The target is a (2Fe-2S)-binding protein from an unclassified Ammoniphilus.

Target sequence: MKKKSLSVGSLKPGSKVKSPVPSPTNISIPKQPEQMDQSIRISQGQSHFSITPVKHTTLLSAALEQKQSVEYKCMKGTCGKCTVKVLDGQSLLSAPNQQENKKLDGALSQGYRLACQAVIS

Starting minibinder: PEEEIKRKVKEVKGKNKEEKIKMLEDMIKKYKKQGIDPEIYIYLKIAYFAVEDGDDDVAEWALNMIEKILN

Co-folded model of the target and the binder:
């Protein structure tokens, strides 16, 4: 049974472009309304996530709704398990709160936030 | 210092609560002065406070995050 593993024809033509078509497609574009031509990009350990901003939610809540597996436990800013580094989109997040100042201290200036505390505006 | 941190983190996992606290406290003090990767430093602090609070789940998670960085 020759598998079509051989299906060479299964090669993905066009996949040669890294950016999807419309590069970004026009735009990968702003699928988001107004300030929403952006994503919030974060890392946690070696994992990277891209989260569509959702106003008035925490970064963690938005991530979980979007099936991004950001790790967390307490959701109260006390355990620190939801610590992430914000790679892009920090301007969309609330100012660090007291819990974040306590847990992250100088790391706030390095872009680290508690995802359960940072609110998307 | 990364190889030292990796070795110590692995060693900490096998210690009892009081030994974990002491080792983590010593690492935090040492590496605060040396200036290490801030993400590793954050996870050391998270592990320390988690062990102090008896939160073994978060403590183990934080130590594992350090190992992932240094892997």
């Amino acid at each position: 049974m020759k598998k079509k593993s051989l299906s060479v024809g299964s090669l993905k033509p066009g996949s040669k472009v890294k950016s999807p078509v419309p590069s970004p497609t026009n735009i990968s574009i702003p699928k988001q309304p107004e300030q929403m031509d952006q994503s919030i990009r974060i890392s946690q350990g070696q994992s990277h996530f891209s989260i569509t901003p959702v106003k008035h939610t925490t970064l963690l809540s938005a991530a979980l709704e979007q099936k991004q597996s950001v790790e967390y436990k307490c959701m109260k800013g006390t355990c620190g398990k939801c610590t992430v580094k914000v790679l892009d989109g920090q301007s969309l997040l609330s100012a660090p709160n007291q819990q974040e100042n306590k847990k992250l201290d100088g790391a706030l200036s390095q872009g680290y936030r508690l995802a359960c505390q940072a609110v998307i505006s | 210092p990364e190889e030292e941190i990796k070795r110590k983190v692995k060693e900490v996992k096998g210690k009892n609560k009081e030994e974990k606290i002491k080792m983590l406290e010593d690492m935090i003090k040492k590496y605060k002065k040396q200036g290490i990767d801030p993400e590793i430093y954050i996870y050391l602090k998270i592990a320390y406070f988690a062990v102090e609070d008896g939160d073994d789940d978060v403590a183990e998670w934080a130590l594992n995050m350090i190992e992932k960085i240094l892997n």

All structures and outcomes here come from computation, so no affinity has been measured.

The first step changes the binder's valine 58 to tryptophan. In the starting design, which serves as the baseline until something improves on it, Val58 sits in helix 4 against the target's Lys73 and Cys79. In the prediction, the tryptophan variant looks like a worse binder than the baseline. No reliable complex emerges, perhaps because the large indole ring cannot fit where valine does.

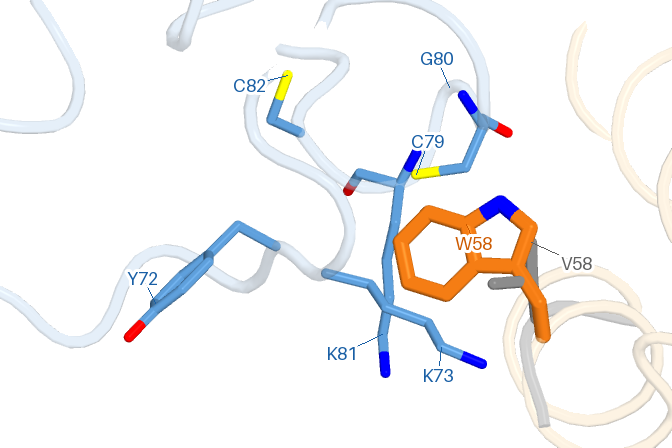
Valine 58 (gray) to tryptophan (orange), overlaid on the earlier pose, with target residues including Lys73, Cys79 and Lys81 in blue. These views use one predicted model apiece and draw its polar contacts as dashes; the description keeps to bonds found in a majority of the models.

Step two changes the same valine 58 to isoleucine. Once isoleucine is in the sequence, affinity is expected to be lower, and the binder's placement becomes uncertain. Isoleucine adds just one carbon, so the space beside the target's Lys73 and Cys79 may have little to spare.

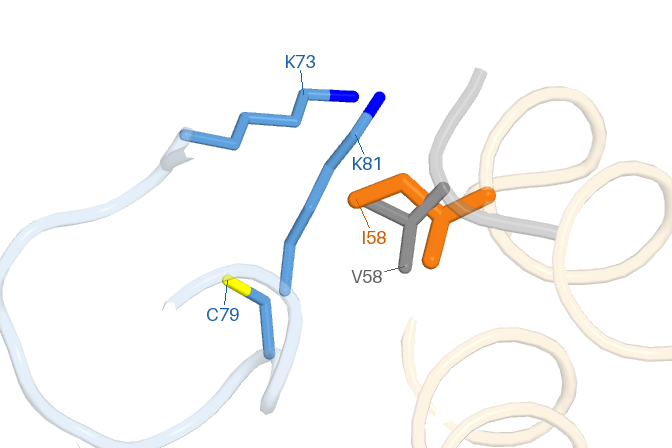
Valine 58 to isoleucine, with the target's Lys73, Cys79 and Lys81.

Next is isoleucine 42 to glutamine, in the binder's helix 3. Ile42 rests on the target's Leu104, Ala107 and Tyr112. Against the baseline, glutamine lowers predicted affinity and leaves no dependable binding mode. A long side chain ending in a polar amide probably suits this largely nonpolar patch poorly.

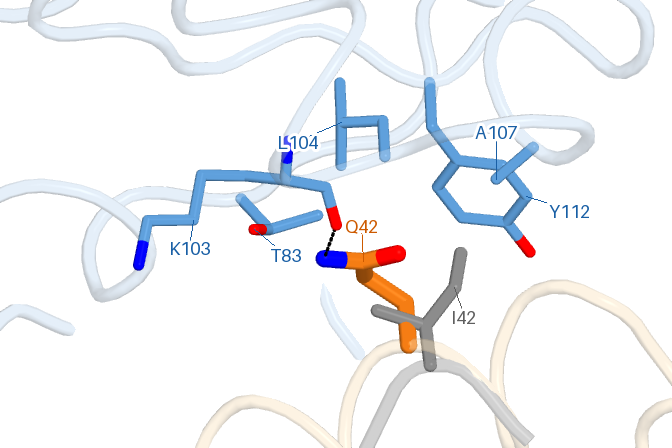
Isoleucine 42 to glutamine, near the target's Leu104, Ala107 and Tyr112.

Step four substitutes glutamate 39 to arginine. This helix 3 residue lies against the target's Tyr112 and hydrogen bonds to the backbone of its Gly45. The substitution is predicted to reduce affinity, with no convincing complex. Arginine cannot accept hydrogen bonds as a carboxylate does, and its positive charge may be unwelcome on a lysine-rich target.

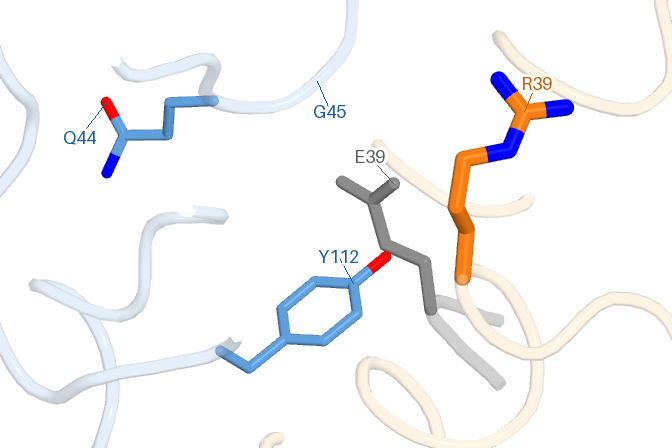
Glutamate 39 to arginine, with the target's Gln44, Gly45 and Tyr112.

Methionine 65 to histidine alters a helix 4 residue that only grazes the target's Gln44 and Gly45. The histidine variant is modelled as a worse binder than the baseline, and its position on the target is unresolved. Such faint contacts do not explain the loss.

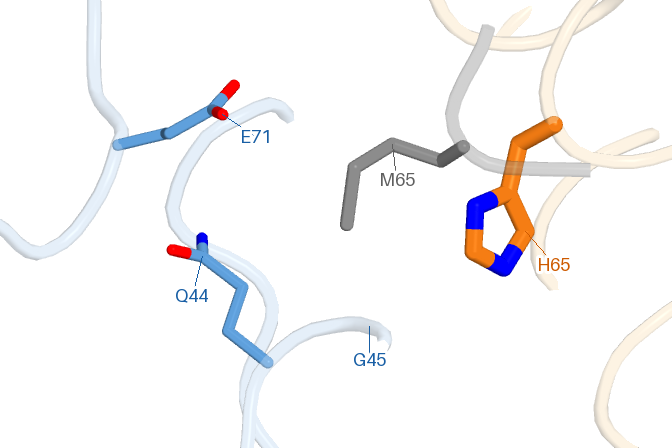
Methionine 65 to histidine, with the target's Gln44, Gly45 and Glu71.

Step six changes lysine 68 to tyrosine, near the end of helix 4, where a backbone hydrogen bond links the binder to the target's Gln46. With tyrosine in place, computed affinity is lower and no trustworthy arrangement appears. A backbone bond need not depend on the side chain, so the cause is unclear, though losing a positive charge near the target's Glu71 could contribute.

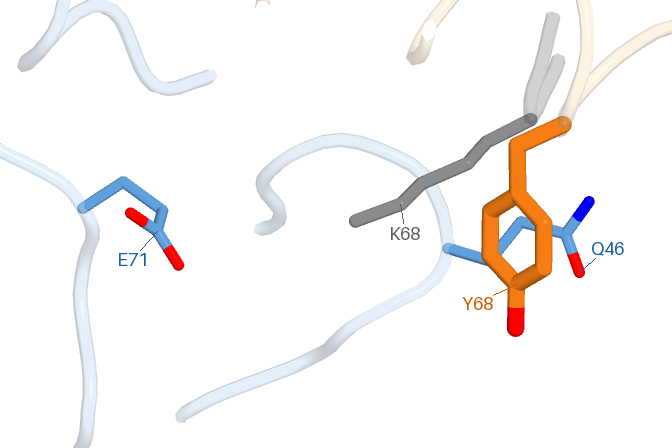
Lysine 68 to tyrosine, beside the target's Gln46 and Glu71.

The next substitution is lysine 45 to arginine, in helix 3. The binder's Lys45 makes only glancing contact with the target's Asp105. Relative to the baseline, arginine raises predicted affinity. Arg45 lies against Asp105, forms a salt bridge with it and hydrogen bonds to the backbone of the target's Lys102 and Lys103. The binder's Tyr41 also gains packing and a hydrogen bond with Asp105, while its Glu39 loses the bond to the target's Gly45. The likely advantage is the guanidinium group, which keeps lysine's charge but can donate hydrogen bonds across a wider span. Arg45 joins the baseline.

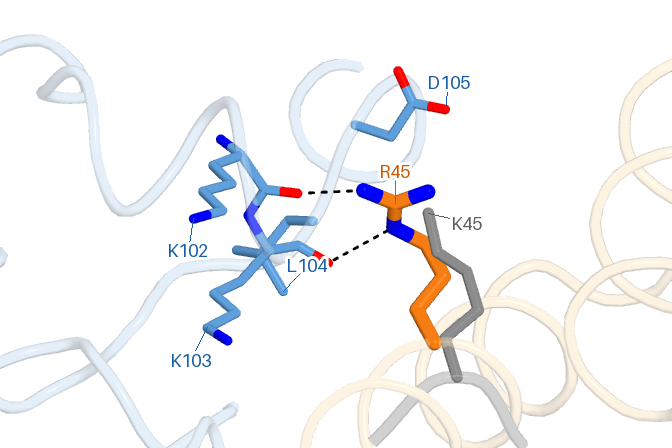
Lysine 45 to arginine, with the target's Lys102, Lys103, Leu104 and Asp105.

Step eight changes isoleucine 42 to alanine. In the current baseline, Ile42 contacts the target's Thr83, Leu104, Ala107 and Tyr112. Alanine is predicted to enhance affinity greatly. Ala42 itself only brushes Leu104 and Ala107, but the binder's Ile46 now reaches the target's Thr83, and its Val58 reaches the target's Lys81. Removing bulk seems to let both helices settle more closely, which would also explain why the long glutamine was no help. A residue with many contacts can still be in the way. The baseline now carries Ala42 and Arg45.

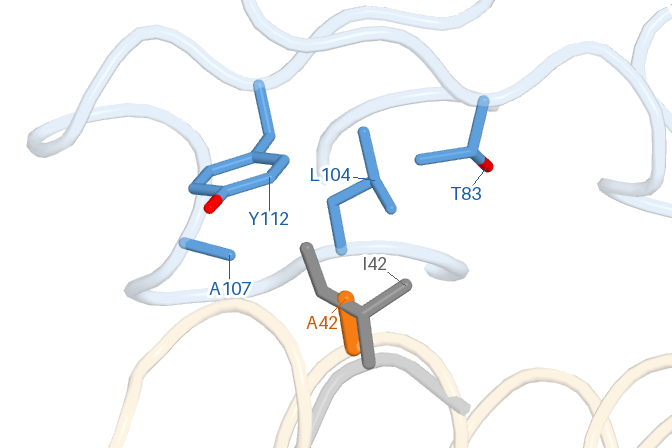
Isoleucine 42 to alanine, with the target's Thr83, Leu104, Ala107 and Tyr112.

Proline 38 to tyrosine replaces a helix 3 residue that nestles against the target's Ala107, Gln110 and Tyr112. The tyrosine variant looks like a much worse binder in the prediction, with no well-defined complex. Its ring may be too large for the site, and proline's rigid backbone may also help to set the start of the helix.

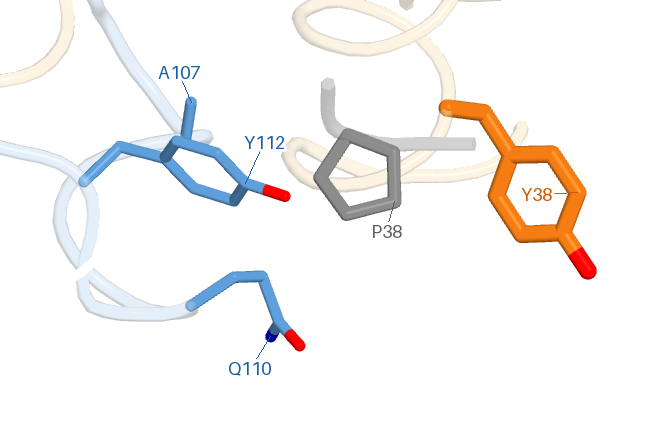
Proline 38 to tyrosine, overlaid on the earlier pose beside the target's Ala107, Gln110 and Tyr112.

Step ten changes alanine 42 to phenylalanine, at the binder's light contact with the target's Leu104 and Ala107. Once phenylalanine is present, affinity is expected to be far lower, and the binder cannot be placed reliably. Taken with glutamine and isoleucine, this suggests that small size matters more here than hydrophobic surface.

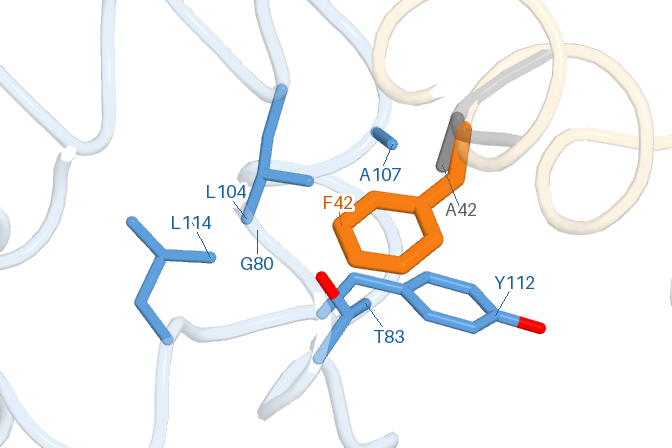
Alanine 42 to phenylalanine, overlaid on the earlier pose among target residues including Thr83, Leu104, Ala107 and Tyr112.

Next comes phenylalanine 49 to aspartate. The ring of this helix 3 residue lies on the target's Lys102 and Lys103. Against the baseline, aspartate sharply lowers computed affinity. Asp49 does form a salt bridge with Lys103, and the binder's Tyr43, Ile46 and Trp61 gain contacts with the target's Thr83, Lys103 and Gly80, respectively. However, the binder's Lys32 loses its salt bridge and Tyr41 its hydrogen bond, both to the target's Asp105, and its Pro38 leaves the target's Tyr112. An aromatic face across the lysines' hydrocarbon stems apparently seats the helix better than a charge pair does.

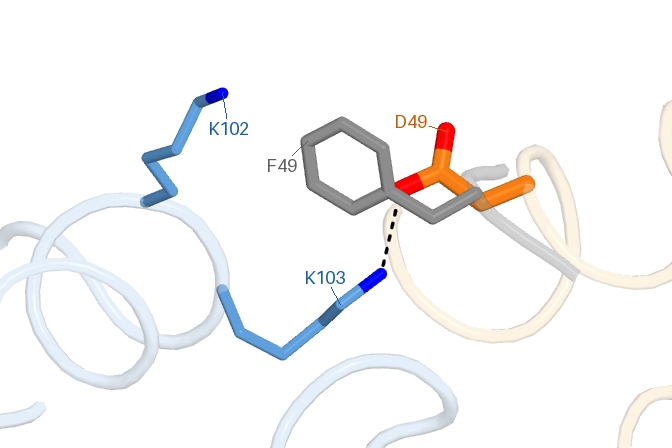
Phenylalanine 49 to aspartate, with the target's Lys102 and Lys103.

Step twelve is glutamate 39 to lysine. The binder's Glu39 now both rests on the target's Tyr112 and hydrogen bonds to it. Lysine is predicted to reduce affinity greatly, and no credible complex results. As with arginine, the likely trouble is replacing an acidic hydrogen bond acceptor with a positively charged donor.

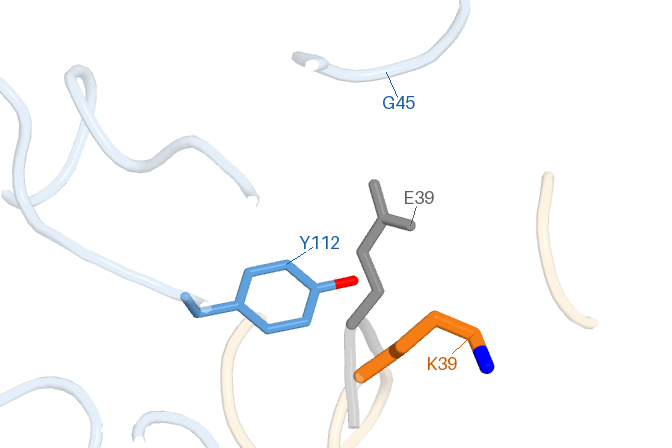
Glutamate 39 to lysine, near the target's Gly45 and Tyr112.

Arginine 45 to glutamine changes the binder residue that bridges the target's Asp105 and the backbone of its Lys102 and Lys103. The glutamine variant is modelled as a far worse binder than the baseline, with an uncertain position. Glutamine can donate hydrogen bonds, but it is shorter and neutral, so it probably cannot hold all these partners.

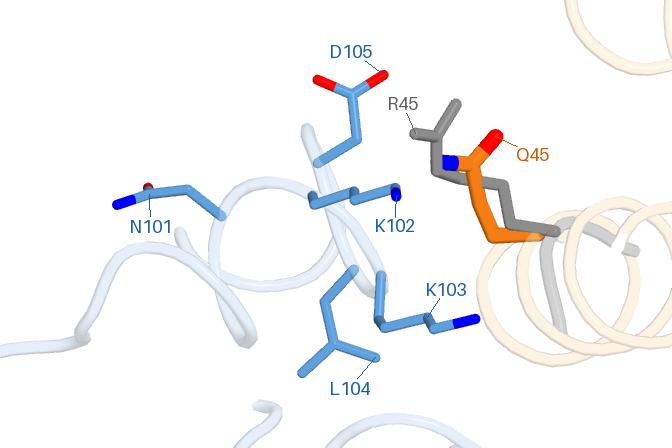
Arginine 45 to glutamine, alongside target residues Asn101 through Asp105.

Step fourteen changes isoleucine 46 to lysine. In helix 3, the binder's Ile46 covers the target's Gly80 and Thr83. With lysine in the sequence, predicted affinity is much lower and no clear binding mode remains. The substitution probably pushes a charge into a close nonpolar contact, next to the target's own Lys81.

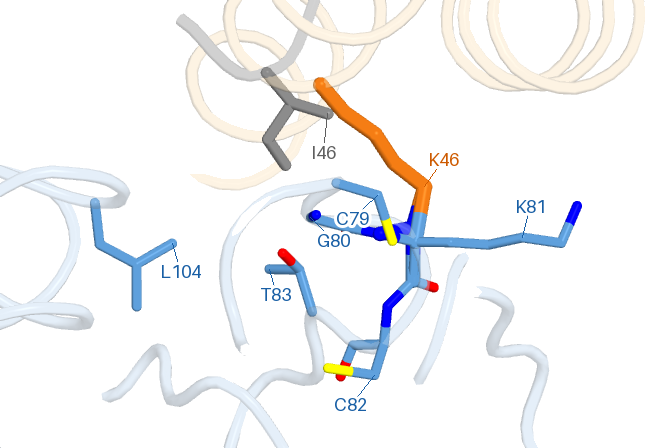
Isoleucine 46 to lysine, with target residues including Gly80, Lys81 and Thr83.

Arginine 45 to isoleucine returns to the binder's link with the target's Lys102, Lys103 and Asp105. Compared with the baseline, isoleucine steeply lowers computed affinity, and the model cannot settle on a complex. A hydrocarbon side chain offers neither a salt bridge nor hydrogen bonds. Together, the lysine, glutamine and isoleucine results suggest that this site wants both arginine's charge and its spread of donors.

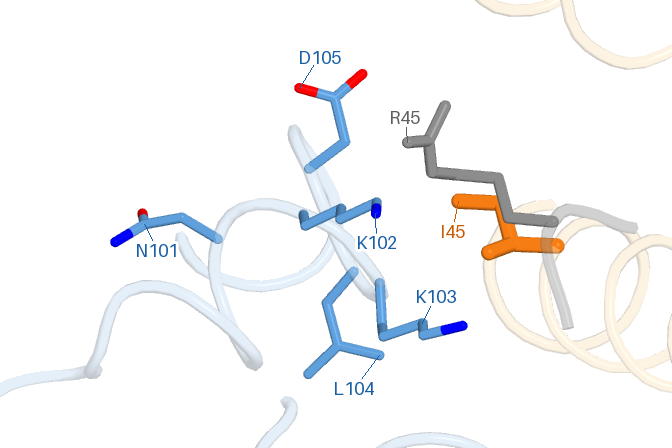
Arginine 45 to isoleucine, alongside target residues Asn101 through Asp105.

Step sixteen substitutes glutamate 39 to proline, at the binder's hydrogen bond and packing contact with the target's Tyr112. Proline is predicted to cut affinity severely, leaving the binder's placement in doubt. It may distort the helix, but like arginine and lysine it also removes the carboxylate, the simplest explanation for all three results.

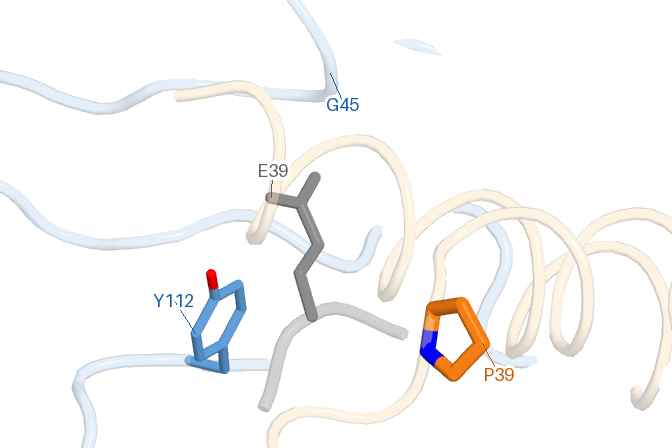
Glutamate 39 to proline, overlaid on the earlier pose near the target's Gly45 and Tyr112.

Methionine 65 to leucine revisits the binder's marginal contact with the target's Gln44 and Gly45. In the prediction, the leucine variant looks like a much worse binder than the baseline. Leu65 has no lasting contact with the target. The binder's Tyr43 and Arg45 gain packing on the target's Thr83 and Leu104, respectively. Meanwhile its Glu39 loses the hydrogen bond to the target's Tyr112, and its Ile46 and Val58 slip off the target's Thr83 and Lys73. Since histidine also fares poorly, methionine's flexible, unbranched chain may support the fit indirectly, though its own contacts do not show how.

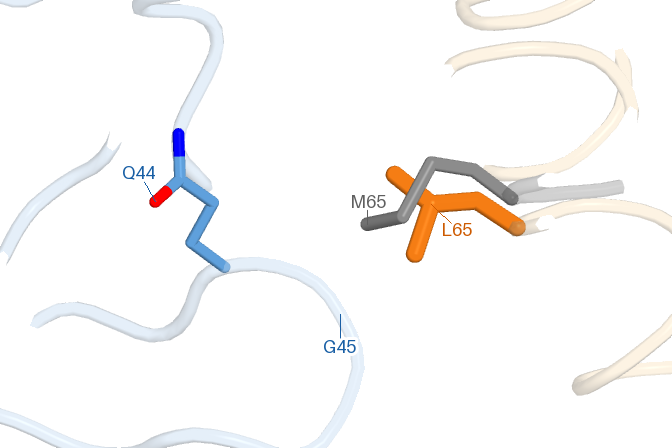
Methionine 65 to leucine, with the target's Gln44 and Gly45.

Step eighteen changes tryptophan 61 to glutamate. From helix 4, Trp61 lies against the target's Glu71 and Lys81 and hydrogen bonds to Glu71. Once glutamate is in place, affinity is expected to be far lower, and no reliable complex forms. The substitution removes a broad ring and its hydrogen bond donor, and the new negative charge probably repels Glu71.

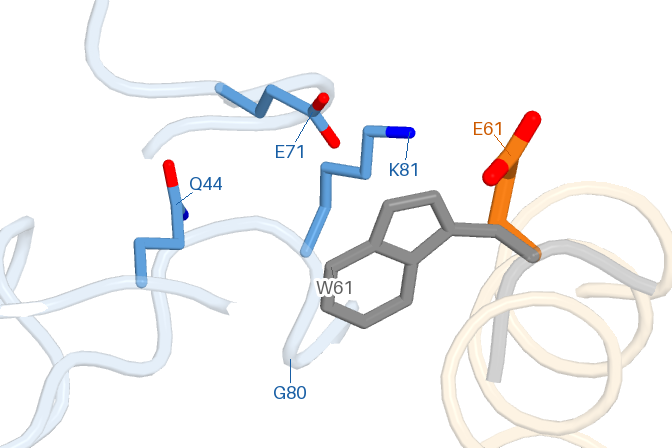
Tryptophan 61 to glutamate, with the target's Gln44, Glu71, Gly80 and Lys81.

Glycine 54 to asparagine falls in the loop between the binder's helices 3 and 4, at a position with no persistent target contact. The substitution keeps predicted affinity at about baseline. Asn54 also stays clear of the target, and asparagine often tolerates the backbone angles that glycine adopts in turns. The baseline retains Gly54.

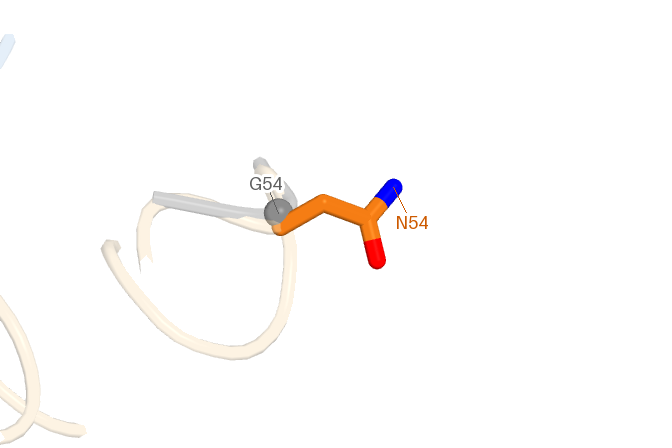
Glycine 54 to asparagine, with no target residue near enough to be drawn.

The best design overall carries two substitutions, lysine 45 to arginine and isoleucine 42 to alanine. It is predicted to bind far better than the starting design, and its interface is modelled with confidence.

Final minibinder: PEEEIKRKVKEVKGKNKEEKIKMLEDMIKKYKKQGIDPEIYAYLRIAYFAVEDGDDDVAEWALNMIEKILN

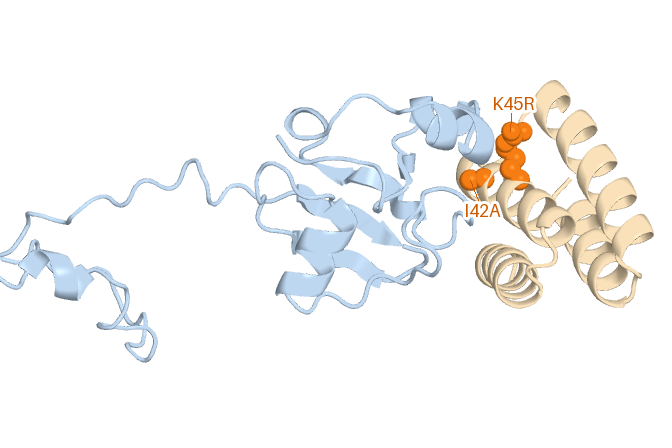
The final complex, with the target in pale blue, the binder in pale orange and the substituted side chains as orange spheres.

The predictions favor a binder whose helix 3 can sit close to the target. That calls for a side chain as small as alanine at position 42, facing the target's Leu104 and Ala107, with compact Pro38 and nonpolar Ile46 on either side. Position 45 wants arginine to engage the target's Asp105 and nearby backbone, joined at Asp105 by the binder's Tyr41 and Lys32. Position 39 favors glutamate against the target's Tyr112, and position 49 favors an aromatic ring over its Lys102 and Lys103.

On helix 4, the predictions favor valine at 58, tryptophan at 61 against the target's Glu71 and Lys81, and, for less clear reasons, methionine at 65 and lysine at 68. The binder's Asp55 and Asp57, though never varied, both form salt bridges with the target's Lys73, and Asp57 also pairs with Lys81. The changes to avoid are added bulk at 38, 42 or 58, positive charge at 39 or 46, proline at 39, a neutral residue at 45, and an acid in place of the ring at 49 or 61.